# Mutating a nanobody against a lipocalin-like protein

A methionine in a loop stood out at a binding site built mostly of strands, and a framework tryptophan of the starting nanobody lay against it. The target was a lipocalin-like domain-containing protein from Gammaproteobacteria. All structures and outcomes here were computed, not measured.

Target sequence: MRNKILSLLIAAFATFSVSAQSPVDGVWNFSMSSPMGAVSAIVTMKTDAGVLTGEFDLGGGRTWIIENGTVDGNTIGFDINRDGSSMTYVMSAEVSGDSIDGVAAAMGTTADWSMERGN

Starting nanobody: QWQLVESGGGLVQAGGSLRLSCTASGFTVSKAVMGWYRQTAGNEREWVAFILIGDNTVYADSVKGRFTISRDNAKNTVYLQMNSLKPEDTAVYYCAAGRIRNAGKFHWGQGTPVTVSS

A model of the two together, with the target as the first chain:
Amino acid sequence: MRNKILSLLIAAFATFSVSAQSPVDGVWNFSMSSPMGAVSAIVTMKTDAGVLTGEFDLGGGRTWIIENGTVDGNTIGFDINRDGSSMTYVMSAEVSGDSIDGVAAAMGTTADWSMERGN
Amino acid sequence: QWQLVESGGGLVQAGGSLRLSCTASGFTVSKAVMGWYRQTAGNEREWVAFILIGDNTVYADSVKGRFTISRDNAKNTVYLQMNSLKPEDTAVYYCAAGRIRNAGKFHWGQGTPVTVSS
Repeated sequence: MRNKILSLLIAAFATFSVSAQSPVDGVWNFSMSSPMGAVSAIVTMKTDAGVLTGEFDLGGGRTWIIENGTVDGNTIGFDINRDGSSMTYVMSAEVSGDSIDGVAAAMGTTADWSMERGN
Repeated sequence: QWQLVESGGGLVQAGGSLRLSCTASGFTVSKAVMGWYRQTAGNEREWVAFILIGDNTVYADSVKGRFTISRDNAKNTVYLQMNSLKPEDTAVYYCAAGRIRNAGKFHWGQGTPVTVSS
């Protein structure tokens, strides 16, 4: 199902209410802690017909692009290739309102991450 | 408490197939990271596969194309379909489950032994 909202962002003007907005569309504050260090980012996500796209802005000109992203209800999945590395992090999570709780997996290890809506 | 019970191990000839099952109690498999590890005597457990929330899967290079992890939410069960088995796949196979917000601290099943004969 297409997002009806993308063009309107917008919604601050009480002309209508759009009930089809994806639960993940928008800007999020990402955090992940692991034995190798902490990662923070501003994440922008957009969905169209169940396909999730977006990017992680880590600051300093560094970005990670969301690849192979999907949304099914409140469940999301996607891949991240970090800093041009050939290593792929496989990400999955559940959305609950203004929070996302997720896990990242690579090479037999996992790490928790979370996002909080940025507005 | 979280409990995991593996089954389906046994003796099989090289080139054969087995399907392992891991039935969970105390939690819902669709809300956890589920995985399979294997261990030979004297060695650390070796990761085989994960199935993540939302059914994304990740495999060790040594099993890609031969093994498939899957989930049956109605039975609260995770499977490992093992095809084209090799003697090197001989091990005790363990089901593992991890909670969100406690990654890396797995709950383990008892293990199910698999022997692949030449």

Numbering runs sequentially along each chain, without an antibody scheme. At the start, the binder's CDR2 covered the target strand from V90 to E94, while CDR3 lay against target D101 and T110 to D112. Each step was compared with the parent, the best design up to that point.

## Step 1: L52D and N56Y

With L52D and N56Y, predicted affinity was much lower. In the parent's CDR2, L52 rested on target V90, S92 and A105, and N56 hydrogen-bonded to the target M91 backbone. The variant could not be placed reliably. Burying a charge on that largely nonpolar patch may have been costly, though neither mutation was isolated.

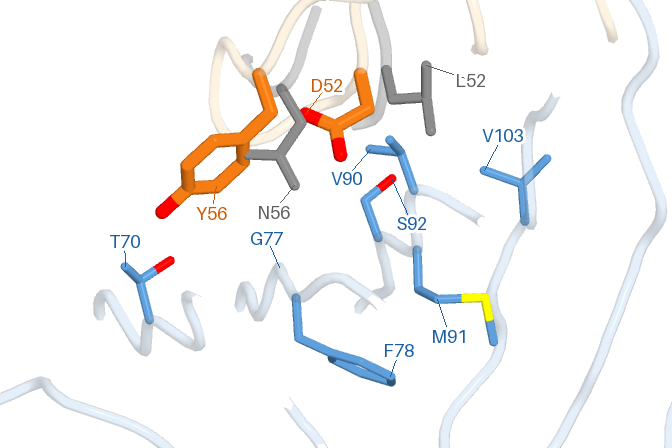
L52D and N56Y laid onto the parent's pose near target V90, M91 and S92, with old side chains gray, new ones orange and target residues blue. In every panel, a dashed line is a polar contact in that particular model; the text follows the consensus of the predictions, so the two can differ.

## Step 2: N56F

N56F was predicted to be very helpful and entered the parent. The asparagine's contacts with target V90 and M91 gave way to a ring lying on target I76 and G77. Glycine leaves room for a ring to approach the backbone, but these contacts alone did not explain so large a gain.

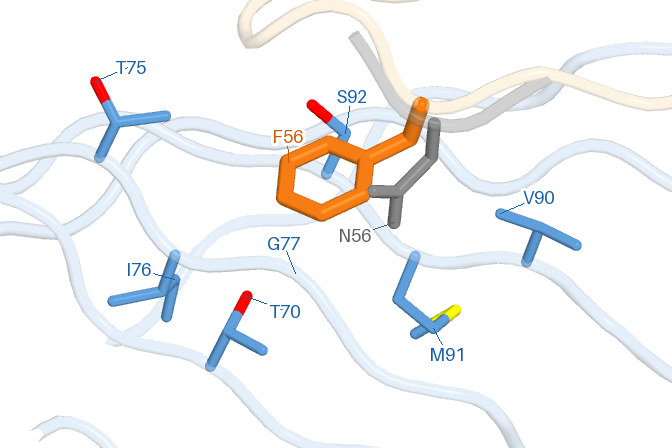
N56F beside target I76, G77, V90 and M91.

## Step 3: I53Q, F56Q and R101H

Together, I53Q, F56Q and R101H lowered predicted affinity. Binder Q53 lost the backbone hydrogen bond to target S92, which binder G54 picked up. Q56 bonded to the target M91 backbone, and in CDR3, H101 replaced a salt bridge to target D101 with simple packing. No single mutation could be blamed.

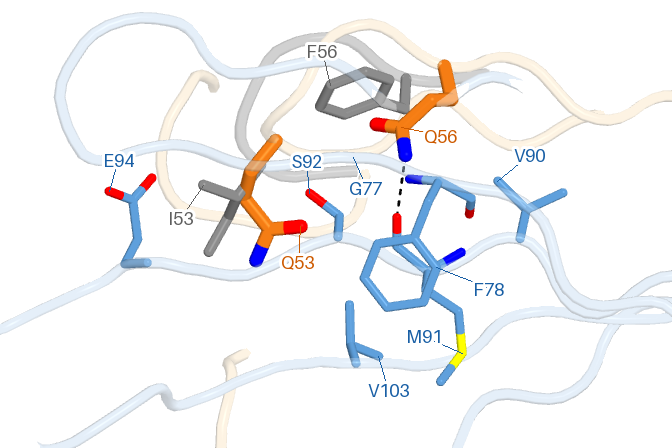
F56Q and I53Q with target G77, M91, S92 and E94.

## Step 4: F56H and A103K

The pair F56H and A103K was predicted to be very harmful. H56 hydrogen-bonded to target T70 and touched target G77, F78 and V90. K103 lost alanine's packing on target T110 and A111, and binder G104 lost its backbone bond to T110. Lysine may have disturbed CDR3's fit along this strand.

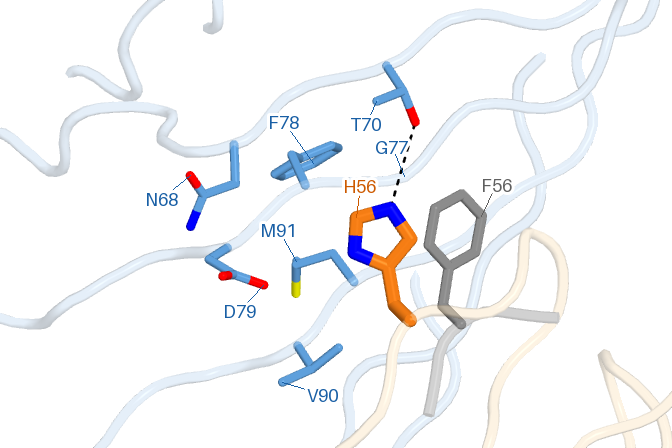
F56H near target T70, G77, F78 and V90.

## Step 5: L52P

Predicted affinity was far lower with L52P. Leucine had sat against target S92 and A105, which proline only grazed. Proline is shorter and restricts the backbone, so it probably filled the space poorly and may have strained CDR2.

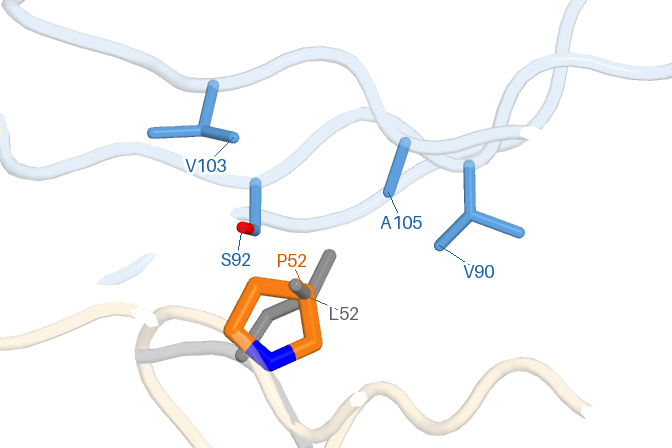
L52P facing target V90, S92, V103 and A105.

## Step 6: I53S and G54H

Combining I53S with G54H sharply lowered predicted affinity. S53 added a hydrogen bond to target S92 but lost the packing against target E94. H54 reached target T70, D72 and T75, while binder F56 shifted from target I76 toward F78 and V90. The new polar contacts apparently did not repay what was disturbed.

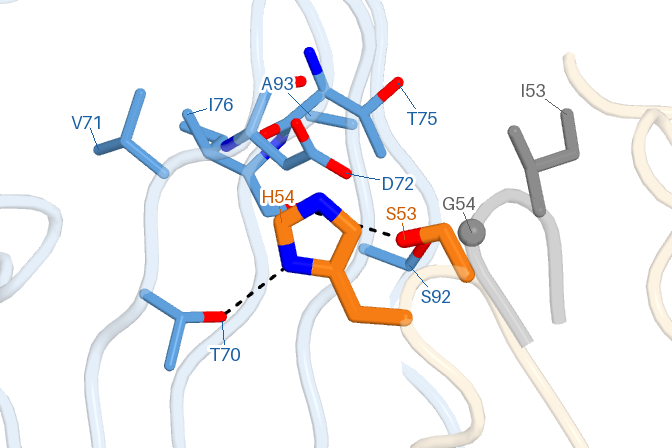
G54H and I53S among target T70, D72, T75 and S92.

## Step 7: R101Y

R101Y was predicted to be harmful. Arginine had formed a salt bridge with target D101 and a backbone hydrogen bond with target D112. Tyrosine kept neither and merely brushed D112, suggesting that the bulky ring pulled this part of CDR3 away from the strand.

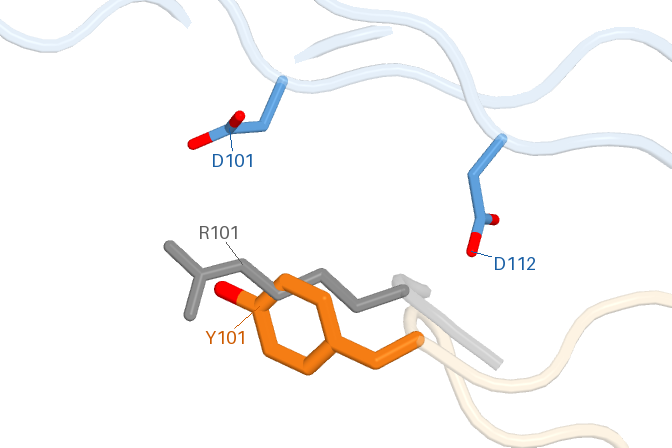
R101Y with target D101 and D112.

## Step 8: V33L, F50K and N102G

The variant carrying V33L, F50K and N102G had much lower predicted affinity and no dependable pose. In the parent, V33 touched target V103, F50 covered target G108 and T110, and the N102 backbone bonded to target D112. Replacing a flat ring with a charge was one plausible cause, alongside crowding from leucine or flexibility from glycine.

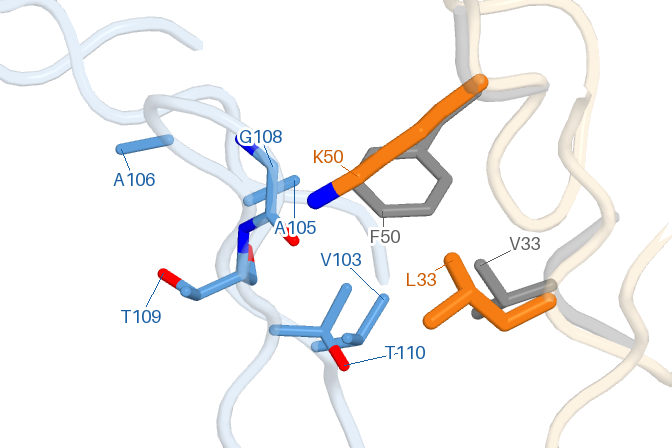
F50K and V33L laid onto the parent's pose by target V103, G108 and T110.

## Step 9: I53S

On its own, I53S lowered predicted affinity. Serine again kept the backbone bond to target S92 and added another hydrogen bond there, but gave up contact with target E94. Isoleucine's packing seemed to be worth more. The larger loss in step 6 suggested that G54H had added its own cost.

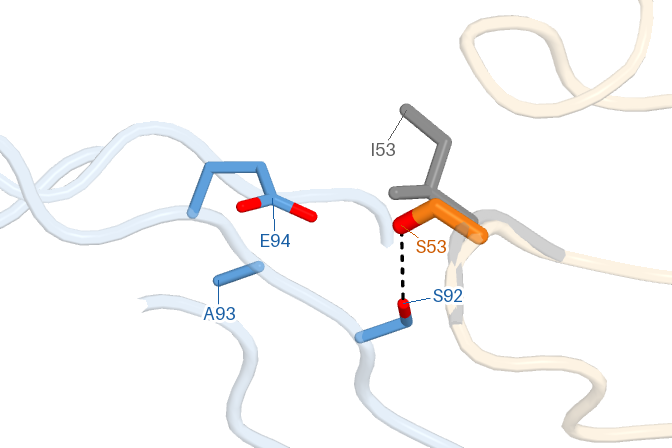
I53S next to target S92, A93 and E94.

## Step 10: L52T and I100Y

L52T with I100Y was predicted to be strongly harmful. Binder L52 had pressed against target S92 and A105, whereas I100 only skimmed target G102 and D112. The variant's placement was too uncertain to distinguish lost leucine packing from a poorly fitting tyrosine.

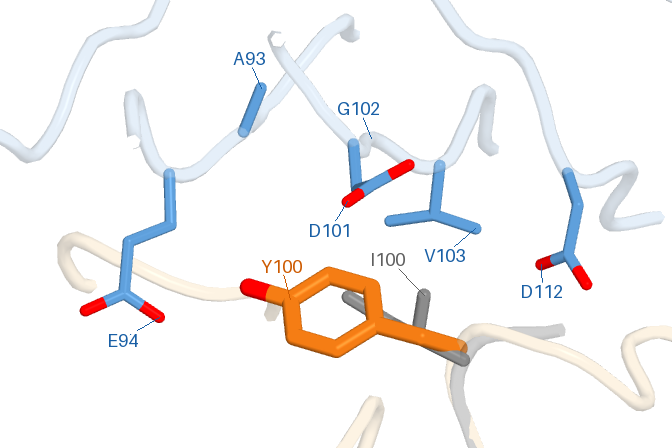
I100Y near target D101, G102, V103 and D112.

## Step 11: I53Y and G54A

Predicted affinity fell steeply with I53Y and G54A. Y53 kept the backbone bond but lay on target S92, A93 and V103 instead of E94. A54 met target T75, and binder F56 left target I76. These contacts did not readily explain the size of the loss.

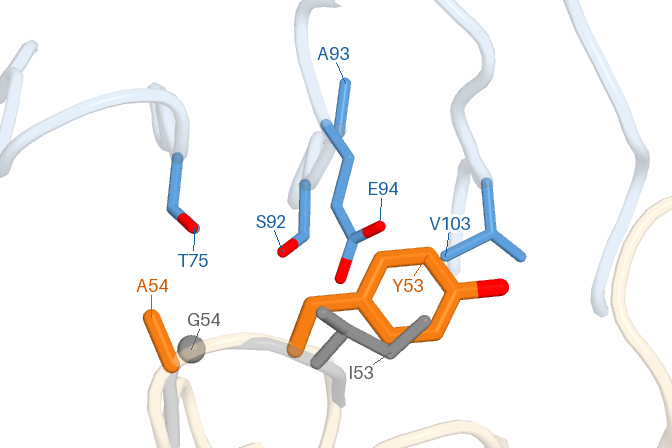
I53Y and G54A beside target T75, S92, A93 and V103.

## Step 12: R101G, A103I and G104N

R101G, A103I and G104N together raised predicted affinity, and all were carried forward. G101 surrendered the salt bridge to target D101 but, unlike tyrosine, kept the backbone bond to target D112. I103 extended alanine's packing to target V103 and D112, and N104 hydrogen-bonded to both the backbone and side chain of target T110. A closer fit along the strand plausibly outweighed the lost charge pair.

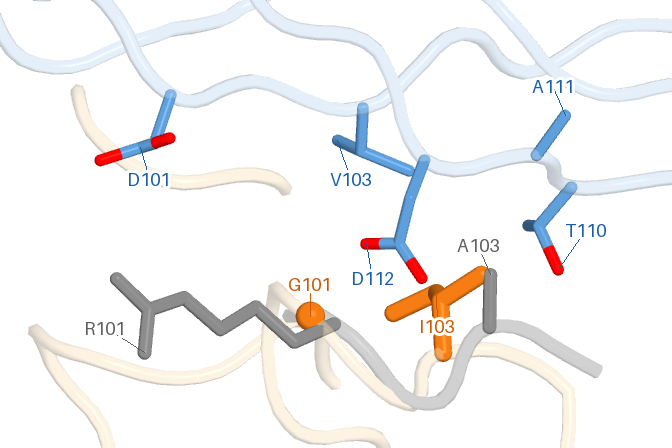
A103I and R101G against target D101, V103, T110 and D112.

## Step 13: V29F, G54A and I103A

The set V29F, G54A and I103A was predicted to be harmful. Binder position 29, in CDR1, made no lasting contact before or after, and A54 touched the target only lightly. A103 still made backbone bonds but lost the packing on target T110, A111 and D112, a possible source of the decline.

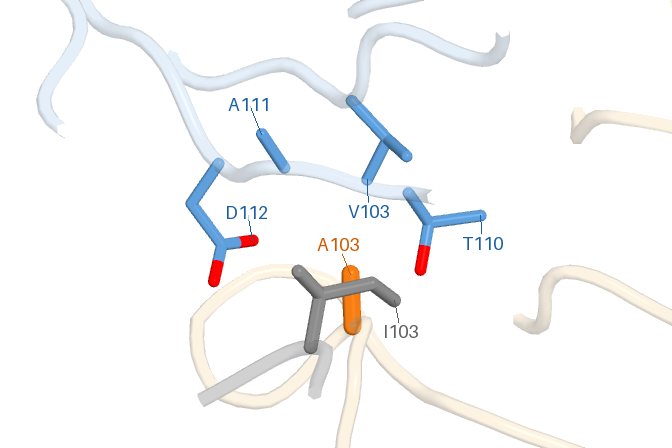
I103A with target V103, T110, A111 and D112.

## Step 14: G54A

G54A alone was predicted to be harmless, with no clear gain, so the parent kept glycine. The methyl group grazed target T75, I76, G77 and S92, and neighboring contacts shifted. This tolerance pointed toward the other mutations in step 13 and, less securely because the parent differed, toward I53Y in step 11.

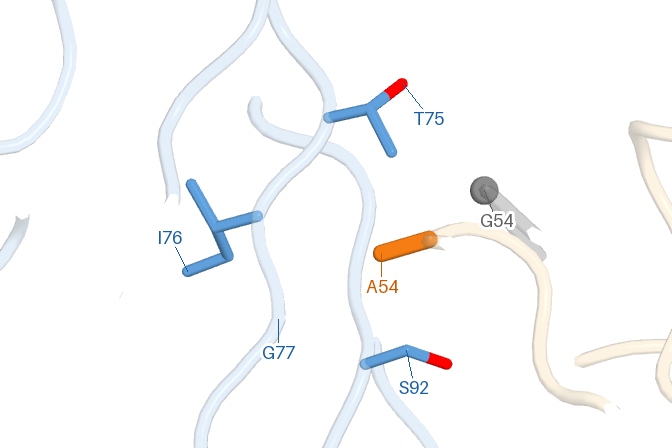
G54A near target T75, I76, G77 and S92.

## Step 15: F50Q, F56L and N104K

Predicted affinity was lower after F50Q, F56L and N104K. Q50 made only faint contact with target G108 and T110, L56 settled on target G77 and V90, and K104 lost the hydrogen bonds to target T110. A weaker hold around T110 may have contributed.

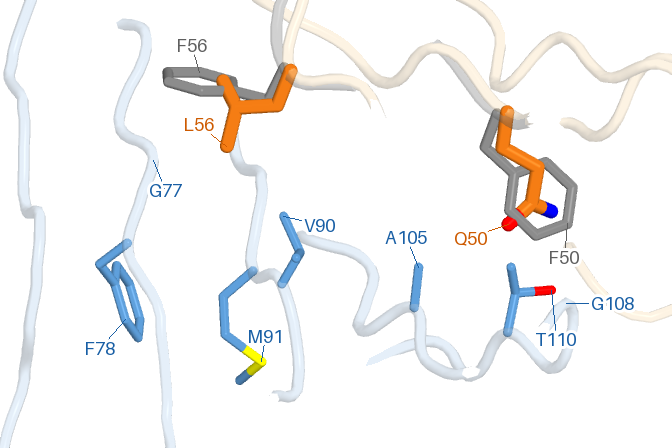
F56L and F50Q with target G77, V90, G108 and T110.

## Step 16: F56N and V58T

F56N with V58T was predicted to be helpful, and both joined the parent. N56 regained target V90 and the bond to the target M91 backbone, while T58 touched V90 as the similarly shaped valine had. Binder L52 gained packing on target M91, and I53 on target T75 and S92. CDR2 as a whole appeared to sit more snugly.

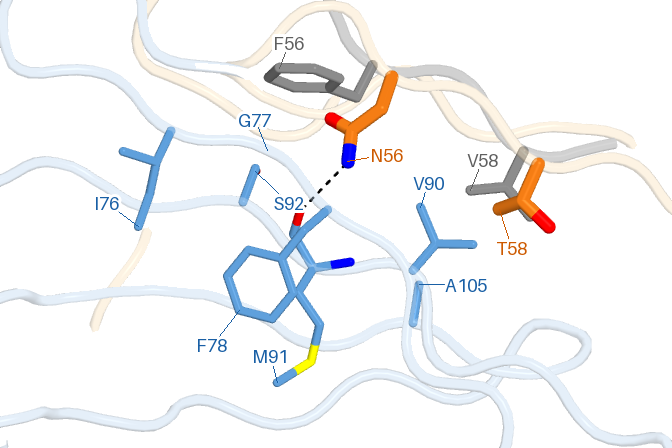
F56N and V58T by target G77, V90, M91 and S92.

## Step 17: N56F

Repeating N56F lowered predicted affinity. The ring spread over target N68, G77, F78, D79 and V90, but the bond to target M91 disappeared, and binder I53 lost packing on target S92 and A93. The same mutation had been strongly favored in step 2. Position 58 and CDR3 had changed since, and nearby T58 was the likelier reason for the reversal.

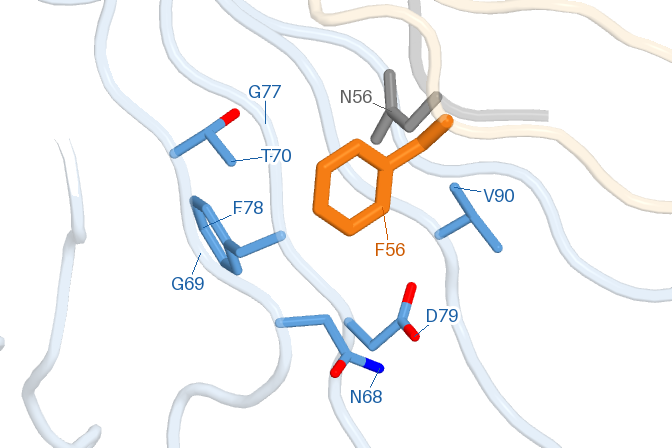
N56F among target N68, G77, F78, D79 and V90.

## Step 18: F50R and N102D

F50R and N102D together were predicted to be very harmful. F50 had covered target A105, G108 and T110, and the N102 backbone had bonded to target D112. No trustworthy pose emerged. As in step 8, a charge replaced the ring, though here the new aspartate might also have been repelled by D112.

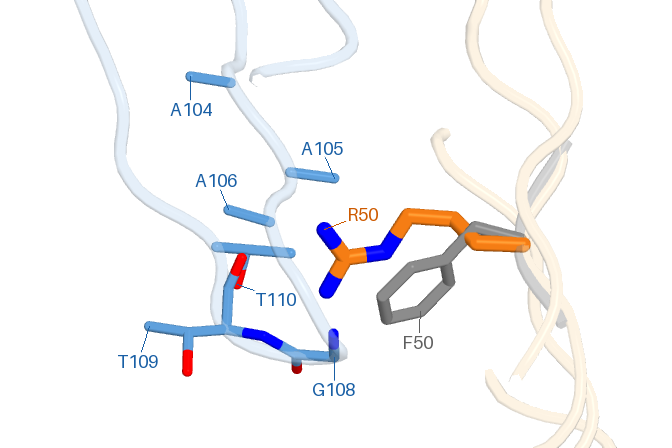
F50R laid onto the parent's pose near target A105, G108 and T110.

## The resulting design

The best design came from step 16 and carried V58T, R101G, A103I and G104N. Its predicted affinity was far higher than the starting nanobody's, and its interface was modelled with confidence.

Final sequence: QWQLVESGGGLVQAGGSLRLSCTASGFTVSKAVMGWYRQTAGNEREWVAFILIGDNTTYADSVKGRFTISRDNAKNTVYLQMNSLKPEDTAVYYCAAGRIGNINKFHWGQGTPVTVSS

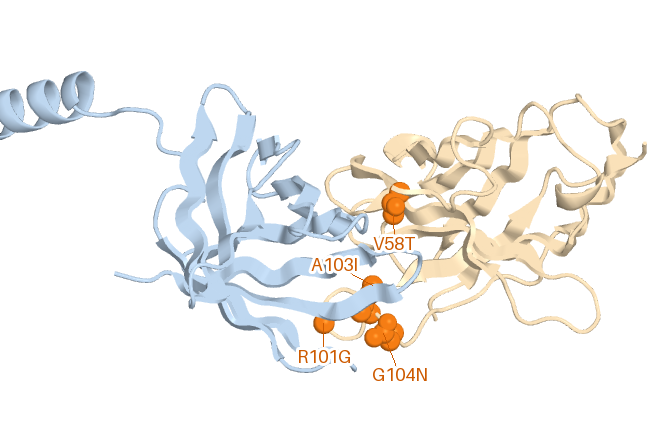
The whole final complex, with the target pale blue, the binder pale orange and side chains that differ from the start as orange spheres.

## What this target wants from a binder

The predictions favored nonpolar packing beside backbone hydrogen bonds. In CDR2, that meant leucine at 52 over target V90 to S92, and isoleucine at 53 bonded through its backbone to S92. Phenylalanine at 50 appeared to suit target A105, G108 and T110, although it was never changed alone. Position 56 depended on context: phenylalanine was preferred in the starting design, and asparagine in the later one carrying T58.

In CDR3, the favored combination was G101, I103 and N104, which supplied packing and hydrogen bonds along target T110 to D112 and preserved the backbone bonds from binder positions 101 to 103. The salt bridge to target D101 was dispensable in that combination. Binder K31 paired with target E94 and W47 lay on target M107, but neither was varied.

The predictions argued against proline at 52, serine at 53 and tyrosine at 101. Every variant placing a charge at 50, 52 or 102 to 104 also fared worse, though always alongside other mutations. An added hydrogen bond did not reliably repay lost packing.